Target, an HMA domain-containing protein from Mycoplasmatota: MSTVYLRCKGIYPAGCVTAIEHVLYRQGITHFEYDVANKHAKVVFDENIVTVDQMLKKIREIGYDAEVAGLDEKDEW

Starting antibody Fv: VH: EVQLVESGGGLVKPGGSLRLSCAASGFTSGFYLDSWVRQTPEKRLEWVATIYNRIGLKYFPDSVQGRFTISRDNAKNSLYLQMNSLRAEDTAVYYCAREEFIGYSLAMESWGQGTTVTVSS VL: DIVMTQTPLSLSVTPGQPASISCKSSQSLLHGNRHNFLNWYLQKPGQSPQLLIYLGSERASGVPDRFSGSGSGTDFTLKISRVEAEDVGVYYCLQELSDPYTFGGGTKVEIK

Predicted structure:
């Protein structure tokens, strides 16, 4: 199990978080949590099922723009 | 198809409070945004609030920030707008609207019939 | 706030003739170099708004193909290729790129 933090890039519509959660569950992620205060999504996944590059590619294909939110394992708390 | 029905409108004095309800039926997805949009007597449309059903993310314009609160009761499939410190400029027909996915895109495709709020002495 | 300016304020159109409505935004509505977060709505007399076009150019379900949306960035156009009596009402554009989400002032379409 791996963890990645994602966020919507730049100025973005309210639906960006909704779209990311929707499409990532369809790709087989294990868990999605949104941190309102830090404005990023914590995504738990199995690297044998989906990769971060595949996640980002699909989000862009459906018309939203997202990036990795500067990972640091200390920020998981 | 989603059906939305607003209720709770009425006549209220400035400084008063009112709670609007929106009952929804006919869901097809667990991922959507719900919004309140009002139409003034001059026929201008103004966005008032949005909530994401799964996470409780909420969005408001400055004109109502701190006075209005949006909430959902997922068990009752209902959306609420709590309006406090009402002003004459809040007089409008209030619509609820839902953004569900059209493919992978979101847009306010479902709208209720509206409920009228009049703020007057 | 993104200001949405619609022109004209009203149109009087002979049945069967085309109509064109402009919507201009004070900032680009293009996200990720992919989608314009601009929608078009029609409010028929006595009814609530109904979605016609989303993402600048995509026709909503059940909307006749005589309606088309075009444009990108800050300049958008709604065209009705042949206006019919049922097309009467007020047309609004809406940007959903950035809160506060803002509507244009509306364009009233009538049959003459």
């Amino acid at each position: 199990m791996s963890t990645v933090y994602l966020r919507c890039k730049g100025i973005y519509p309210a639906g960006c978080v909704t779209a990311i959660e929707h499409v990532l569950y369809r790709q087989g992620i294990t868990h999605f949590e949104y941190d309102v205060a830090n404005k990023h999504a914590k995504v738990v996944f199995d690297e044998n099922i989906v990769t971060v590059d595949q996640m980002l590619k699909k989000i862009r294909e459906i018309g939203y723009d997202a990036e990795v939110a500067g990972l640091d394992e200390k920020d998981e708390w | 198809e989603v059906q939305l029905v607003e209720s709770g409108g009425g006549l209220v004095k400035p400084g008063g409070s009112l709670r609007l309800s929106c009952a929804a039926s006919g869901f097809t997805s667990g991922f959507y945004l719900d919004s309140w949009v009002r139409q003034t007597p001059e026929k201008r449309l103004e966005w008032v609030a949005t909530i994401y059903n799964r996470i409780g993310l909420k969005y408001f314009p400055d004109s109502v920030q701190g006075r209005f609160t949006i909430s959902r009761d997922n068990a009752k499939n209902s959306l609420y707008l709590q309006m406090n410190s009402l002003r004459a400029e809040d007089t409008a027909v209030y619509y609820c609207a839902r953004e569900e996915f059209i493919g992978y895109s979101l847009a306010m495709e479902s709208w209720g019939q509206g409920t009228t709020v009049t703020v007057s002495s | 706030d993104i200001v949405m300016t619609q022109t004209p304020l009203s149109l009087s159109v002979t049945p069967g003739q085309p109509a064109s409505i402009s919507c201009k935004s004070s900032q680009s509505l293009l996200h990720g170099n992919r989608h314009n977060f601009l929608n078009w709505y029609l409010q028929k007399p006595g009814q609530s708004p109904q979605l016609l076009i989303y993402l600048g150019s995509e026709r909503a379900s059940g909307v006749p193909d005589r309606f088309s949306g075009s444009g990108s960035g800050t300049d958008f156009t709604l065209k009705i290729s042949r206006v019919e009596a049922e097309d009467v009402g007020v047309y609004y554009c809406l940007q959903e790129l950035s809160d506060p989400y803002t509507f244009g002032g509306g364009t009233k379409v009538e049959i003459k």

The site centers on the target helix carrying Thr18, Glu21, His22 and Arg26. Around it lie the loop from Ile11 to Ala14, a strand bearing Phe32 and Tyr34, and a helix and loop running from Lys58 to Asp65. Binder residues are marked HC (heavy chain) or LC (light chain), unmarked residues are the target's, and numbering is sequential along each chain. All structures here are modeled, so every effect on binding is a prediction, not a measurement.

HC Leu106 rests against Gly15 and Thr18. What follows from swapping HC leucine 106 to isoleucine?

Prediction: Computed binding drops sharply. The mutant has no reliable pose, but branching nearer the backbone may fit poorly against the helix.

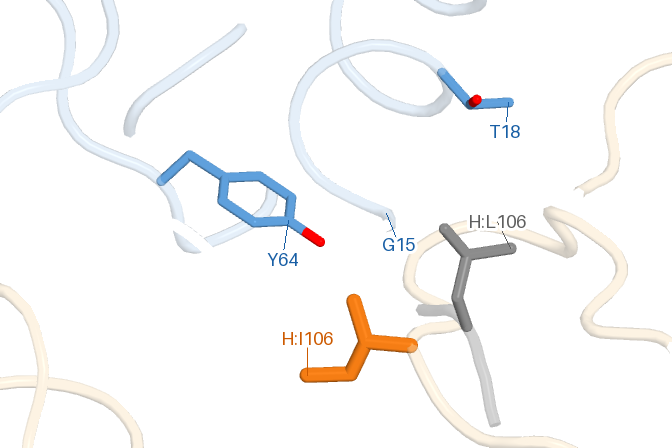
HC leucine 106 to isoleucine near Gly15 and Thr18, with the old side chain gray, the new one orange and target residues blue. Dashes in these pictures mark polar contacts in a single prediction; some don't hold up in repeat predictions, and the text doesn't count them.

HC Phe101 covers Thr18, Ala19 and His22. How does HC phenylalanine 101 to proline fare?

Prediction: It ranks far worse and cannot be placed with confidence. Proline probably sacrifices the aromatic packing while constraining the loop.

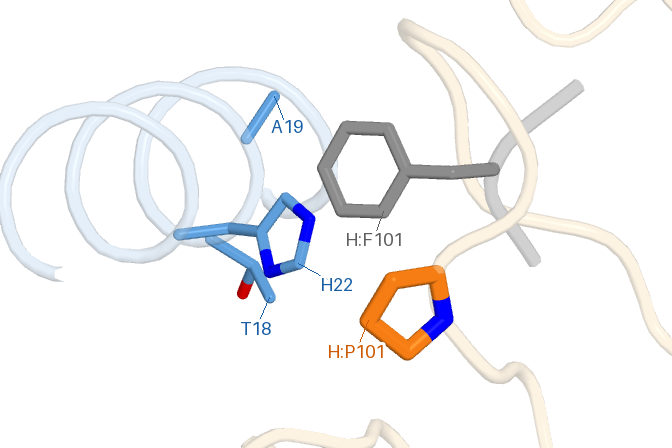
HC phenylalanine 101 to proline, beside Thr18, Ala19 and His22.

What about HC leucine 57 to phenylalanine, where the leucine touches Val17, Tyr34 and Val36?

Prediction: Predicted binding is greatly reduced, with no dependable pose. The ring may be too bulky for this hydrophobic patch.

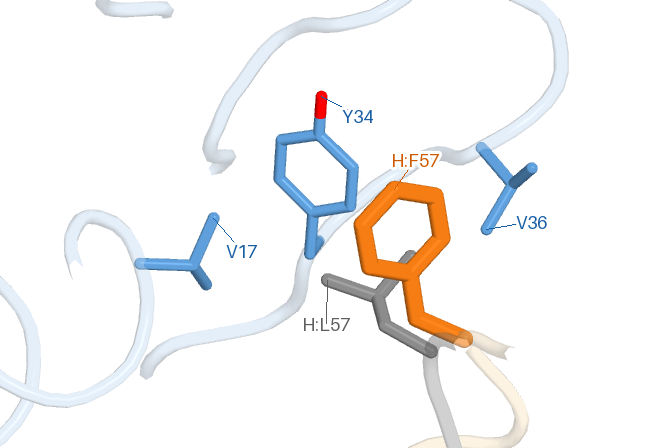
HC leucine 57 to phenylalanine, with Val17, Tyr34 and Val36.

HC Phe31 lies against Glu21, His22 and Tyr25, while LC Ser98 grazes Ile11. What comes of HC phenylalanine 31 to lysine plus LC serine 98 to tryptophan?

Prediction: The pair ranks far worse, and its placement is uncertain. Lost aromatic packing or added bulk could be responsible.

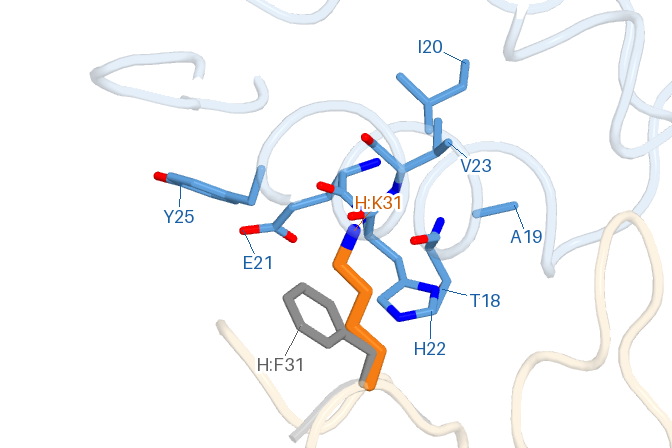
HC phenylalanine 31 to lysine, overlaid on the earlier pose near Glu21, His22 and Tyr25.

LC His35 contacts Gly63. What if LC histidine 35 to phenylalanine accompanies HC phenylalanine 101 to proline, on the central helix?

Prediction: Computed binding goes far down, leaving no credible pose. The proline did this alone, so the LC swap cannot be judged.

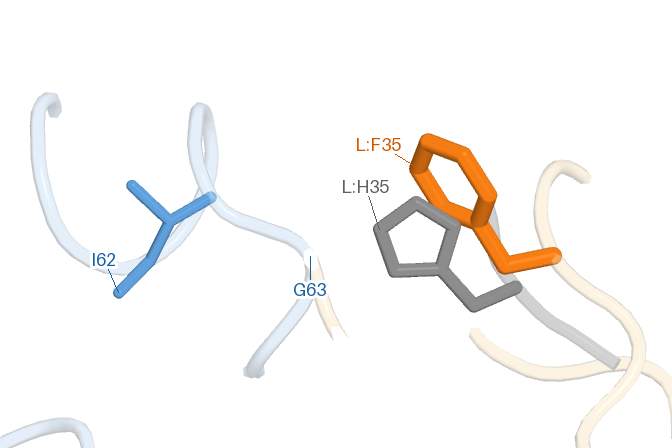
LC histidine 35 to phenylalanine, overlaid on the earlier pose near Ile62 and Gly63.

HC Tyr59 leans on Ala14. What does HC tyrosine 59 to methionine do?

Prediction: This mutant is predicted to bind far worse. Its contacts are uncertain, but a flexible chain may substitute poorly for a flat ring.

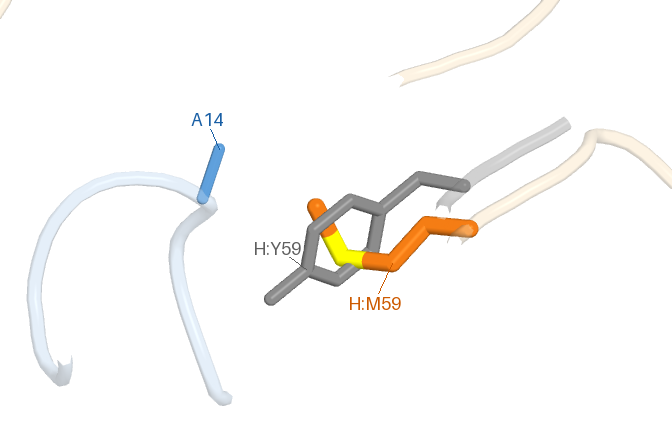
HC tyrosine 59 to methionine, beside Ala14.

HC Leu106 meets Gly15 and Thr18, and LC Leu97 skims Ile11, Tyr12 and Pro13. How do HC leucine 106 to threonine and LC leucine 97 to phenylalanine fare together?

Prediction: They rank far worse, without a trustworthy pose. Threonine branches like isoleucine, suggesting the same shape problem, though the LC swap may contribute.

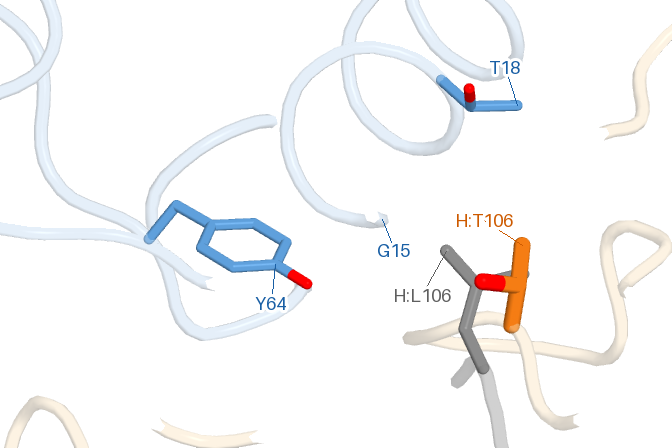
HC leucine 106 to threonine, with Gly15, Thr18 and Tyr64.

HC Gly56 has no lasting target contact. HC Tyr104 touches Val23, Arg26, Lys58 and Ile62, hydrogen bonding to Arg26. What follows from HC glycine 56 to asparagine with HC tyrosine 104 to aspartate?

Prediction: Computed binding goes up, and this mutant replaces the start as the working design. HC Asp104 forms salt bridges with Arg26 and Lys58 and still touches Ile62, while HC Asn56 brushes Val36. Elsewhere, LC Tyr101 gains a hydrogen bond to the Gly15 backbone, and HC Tyr52 leaves Val17. Charge pairing is a plausible reason for the gain, although neither swap is tested alone.

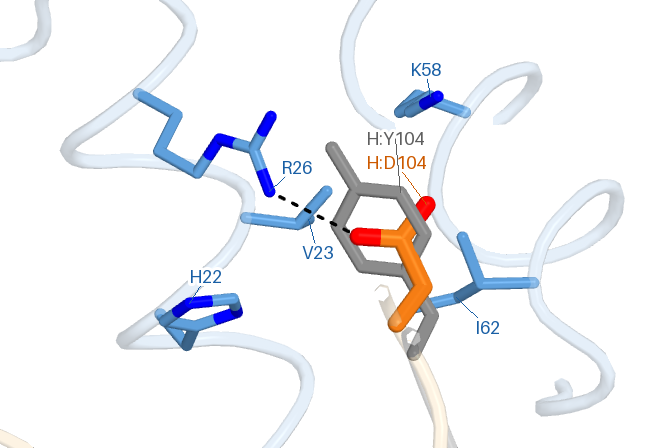
HC tyrosine 104 to aspartate, with Arg26, Lys58 and Ile62.

HC Leu33 contacts Thr18, and HC Ile55 sits against Phe32 and Tyr34. What about HC leucine 33 to lysine plus HC isoleucine 55 to leucine?

Prediction: Predicted binding falls far below that of the working design, and no reliable pose emerges. Burying a charge or reshaping the strand contact could be costly.

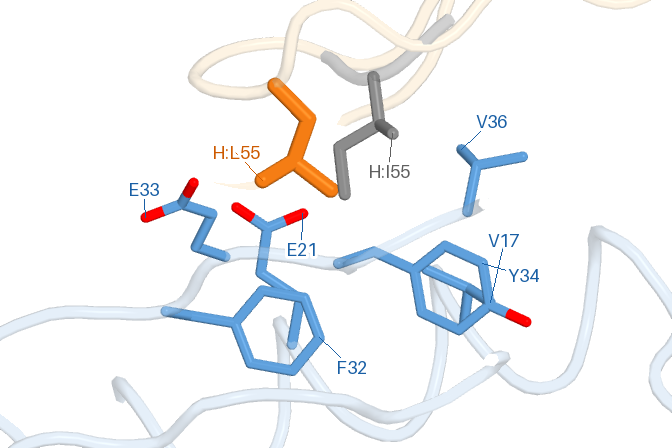
HC isoleucine 55 to leucine, near Phe32 and Tyr34.

In the working design, HC Tyr59 both touches Ala14 and hydrogen bonds to its backbone. How does HC tyrosine 59 to tryptophan compare?

Prediction: It ranks worse. Tryptophan keeps the packing but loses the hydrogen bond, and LC Tyr101 loses its bond to Gly15. Taken with the methionine mutant, this suggests that both ring and hydroxyl are useful.

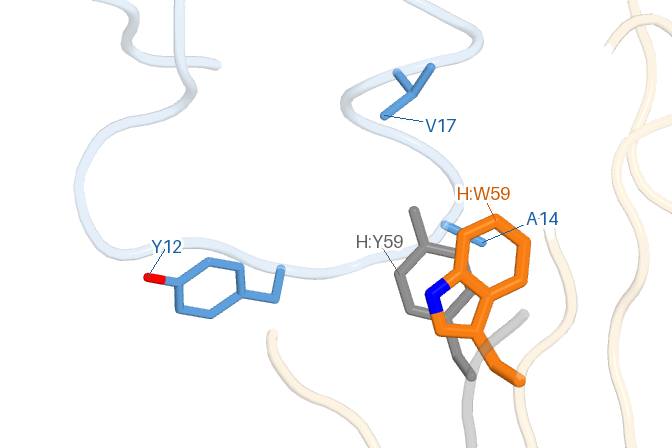
HC tyrosine 59 to tryptophan, with Tyr12, Ala14 and Val17.

LC Asp99 hydrogen bonds to the Ala14 backbone, while HC Ile55 meets Phe32 and Tyr34. What happens with HC isoleucine 55 to threonine and LC aspartate 99 to tyrosine?

Prediction: Computed binding goes down. HC Thr55 only grazes Tyr34, and LC Tyr99 touches Ala14 without the hydrogen bond. LC Tyr101 loses its Pro13 contact and its bonds to the Ala14 and Gly15 backbone. Thinner strand packing and a disturbed hold on the loop may both matter.

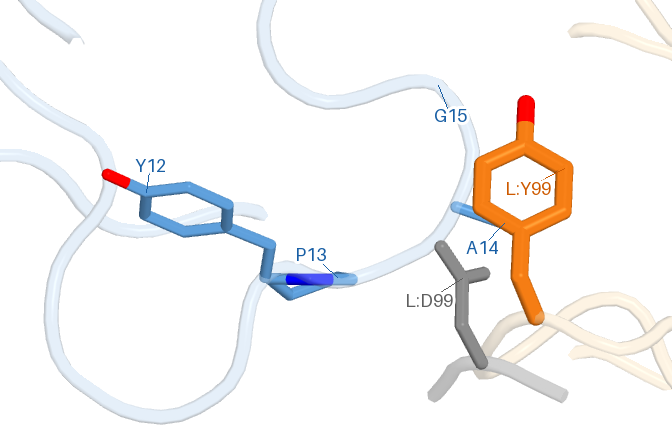
LC aspartate 99 to tyrosine, near Pro13, Ala14 and Gly15.

LC Phe37 rests on Gly63 and Tyr64, and LC Asp99 still bonds to Ala14. What of LC phenylalanine 37 to lysine with LC aspartate 99 to leucine?

Prediction: Predicted binding is improved, and both swaps join the working design. LC Lys37 touches Gly63 and hydrogen bonds to its backbone, while LC Leu99 packs against Ala14. HC Tyr52 regains Val17, and LC Tyr101 gives up its Gly15 bond. An amine may suit the backbone carbonyl, and leucine the nonpolar alanine, but their contributions cannot be separated.

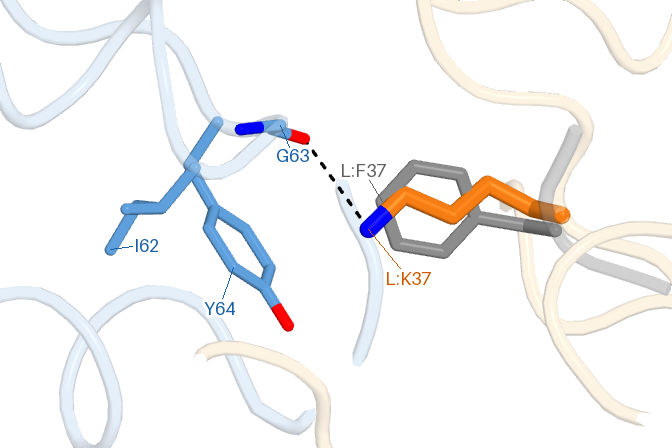
LC phenylalanine 37 to lysine, with Ile62, Gly63 and Tyr64.

LC Lys37 now bonds to Gly63, and LC Leu97 lightly touches Ile11, Tyr12 and Pro13. How does LC lysine 37 to tyrosine plus LC leucine 97 to valine do?

Prediction: The mutant is predicted to bind worse. LC Tyr37 keeps the hydrogen bond but not the packing, and LC Val97 remains peripheral. LC His31 loses Gly63, and LC His35 loses a bond to the Glu61 backbone, so the ring may be unsettling its neighbors.

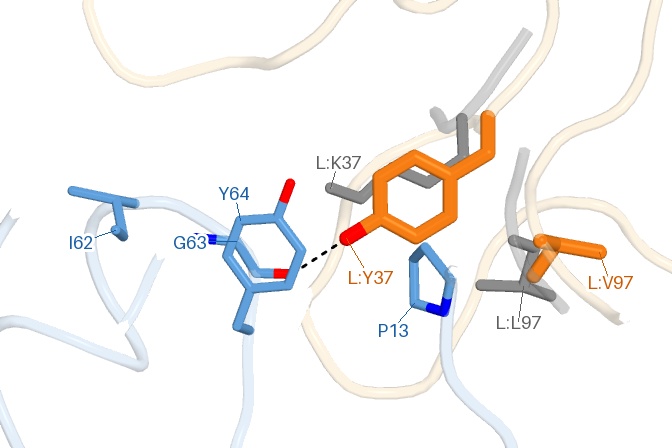
LC lysine 37 to tyrosine and LC leucine 97 to valine, near Pro13, Gly63 and Tyr64.

HC Tyr52 lies on Val17 and Thr18 and hydrogen bonds to Glu21, while HC Asn56 brushes Val36. What follows from HC tyrosine 52 to asparagine and HC asparagine 56 to arginine?

Prediction: Computed binding falls steeply. HC Asn52 bonds to Thr18 but loses the ring's packing and the Glu21 bond, and HC Arg56 finds no steady partner. Asparagine is probably too short to replace the tyrosine, though the arginine may share the cost.

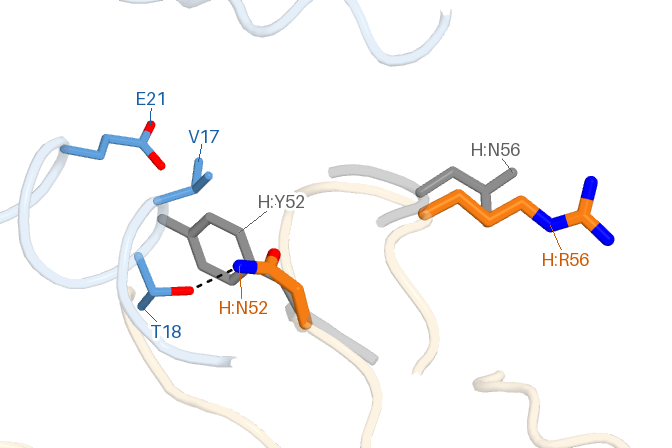
HC tyrosine 52 to asparagine and HC asparagine 56 to arginine, with Val17, Thr18 and Glu21.

LC Ser98 now sits against Ile11. What does LC serine 98 to glycine do?

Prediction: It ranks better and enters the working design. Glycine only skims Ile11, Tyr12 and Pro13, but HC Leu33 gains contact with Ala14, and LC His31 with Asp65. A smaller, more flexible residue may let the surrounding loops settle closer.

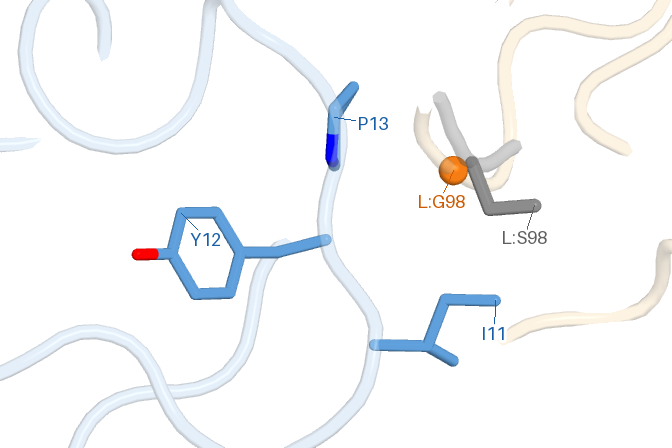
LC serine 98 to glycine, beside Ile11, Tyr12 and Pro13.

HC Asn53 makes no consistent target contact, while LC His31 touches Gly63, Tyr64 and Asp65. What about HC asparagine 53 to histidine with LC histidine 31 to tyrosine?

Prediction: Predicted binding is greatly reduced. Yet LC Tyr31 keeps those contacts, reaches Tyr12 and Pro13, and bonds to the backbone of Lys9 and Asp65. Among other shifts, HC Thr50 leaves Ala14 and HC Leu57 leaves Val17. The contacts do not readily explain so large a drop.

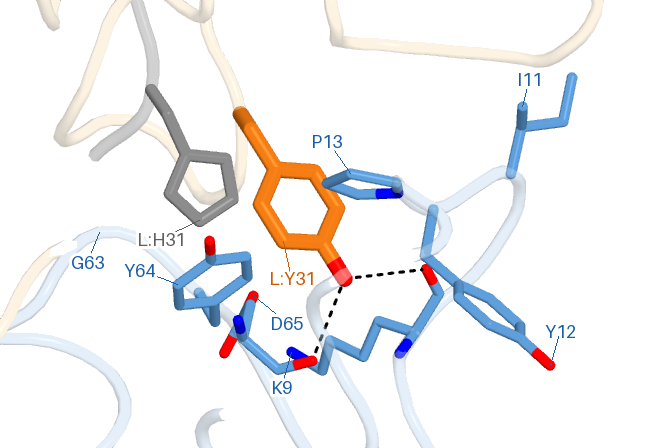
LC histidine 31 to tyrosine, near Lys9, Tyr12, Pro13, Tyr64 and Asp65.

HC Thr50 touches Ala14. How does HC threonine 50 to proline fare?

Prediction: It ranks far worse, with no convincing pose. Proline lacks a backbone amide hydrogen and may distort the base of this binding loop.

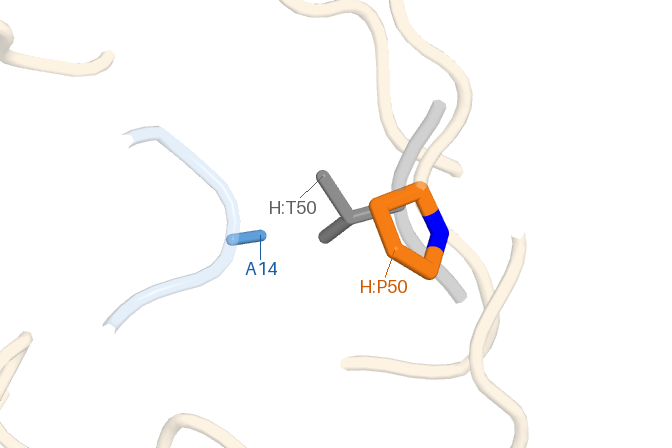
HC threonine 50 to proline, beside Ala14.

The best design overall carries HC Asn56, HC Asp104, LC Lys37, LC Gly98 and LC Leu99. It ranks far better than the start, and its interface is modeled with moderate confidence.

Its sequence: VH: EVQLVESGGGLVKPGGSLRLSCAASGFTSGFYLDSWVRQTPEKRLEWVATIYNRINLKYFPDSVQGRFTISRDNAKNSLYLQMNSLRAEDTAVYYCAREEFIGDSLAMESWGQGTTVTVSS VL: DIVMTQTPLSLSVTPGQPASISCKSSQSLLHGNRHNKLNWYLQKPGQSPQLLIYLGSERASGVPDRFSGSGSGTDFTLKISRVEAEDVGVYYCLQELGLPYTFGGGTKVEIK

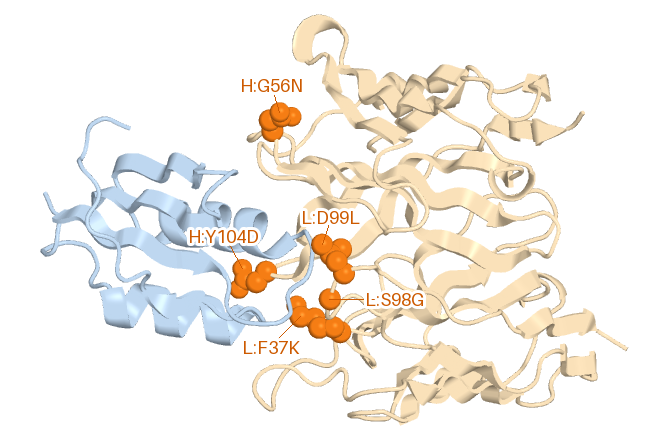
The whole final complex, with the target pale blue, the binder pale orange and side chains that differ from the start as orange spheres.

Along this target's central helix, the predictions favor aromatic rings at HC 31, HC 52 and HC 101, with leucine at HC 106. The favored design also has HC Tyr52 and HC Arg54 pairing with Glu21, and aliphatic side chains at HC 55 and HC 57 against Tyr34. Around the Ala14 loop, the predictions favor tyrosine at HC 59 and glycine at LC 98, with LC Tyr101 bonding to the backbone. From paired swaps, they also favor aspartate at HC 104 facing Arg26 and Lys58, lysine at LC 37 facing the Gly63 backbone, and leucine at LC 99 against Ala14.

They disfavor proline at HC 50 or HC 101, branching near the backbone at HC 106, phenylalanine at HC 57 and, less certainly, trading the helix-facing rings at HC 31 and HC 52 for polar side chains.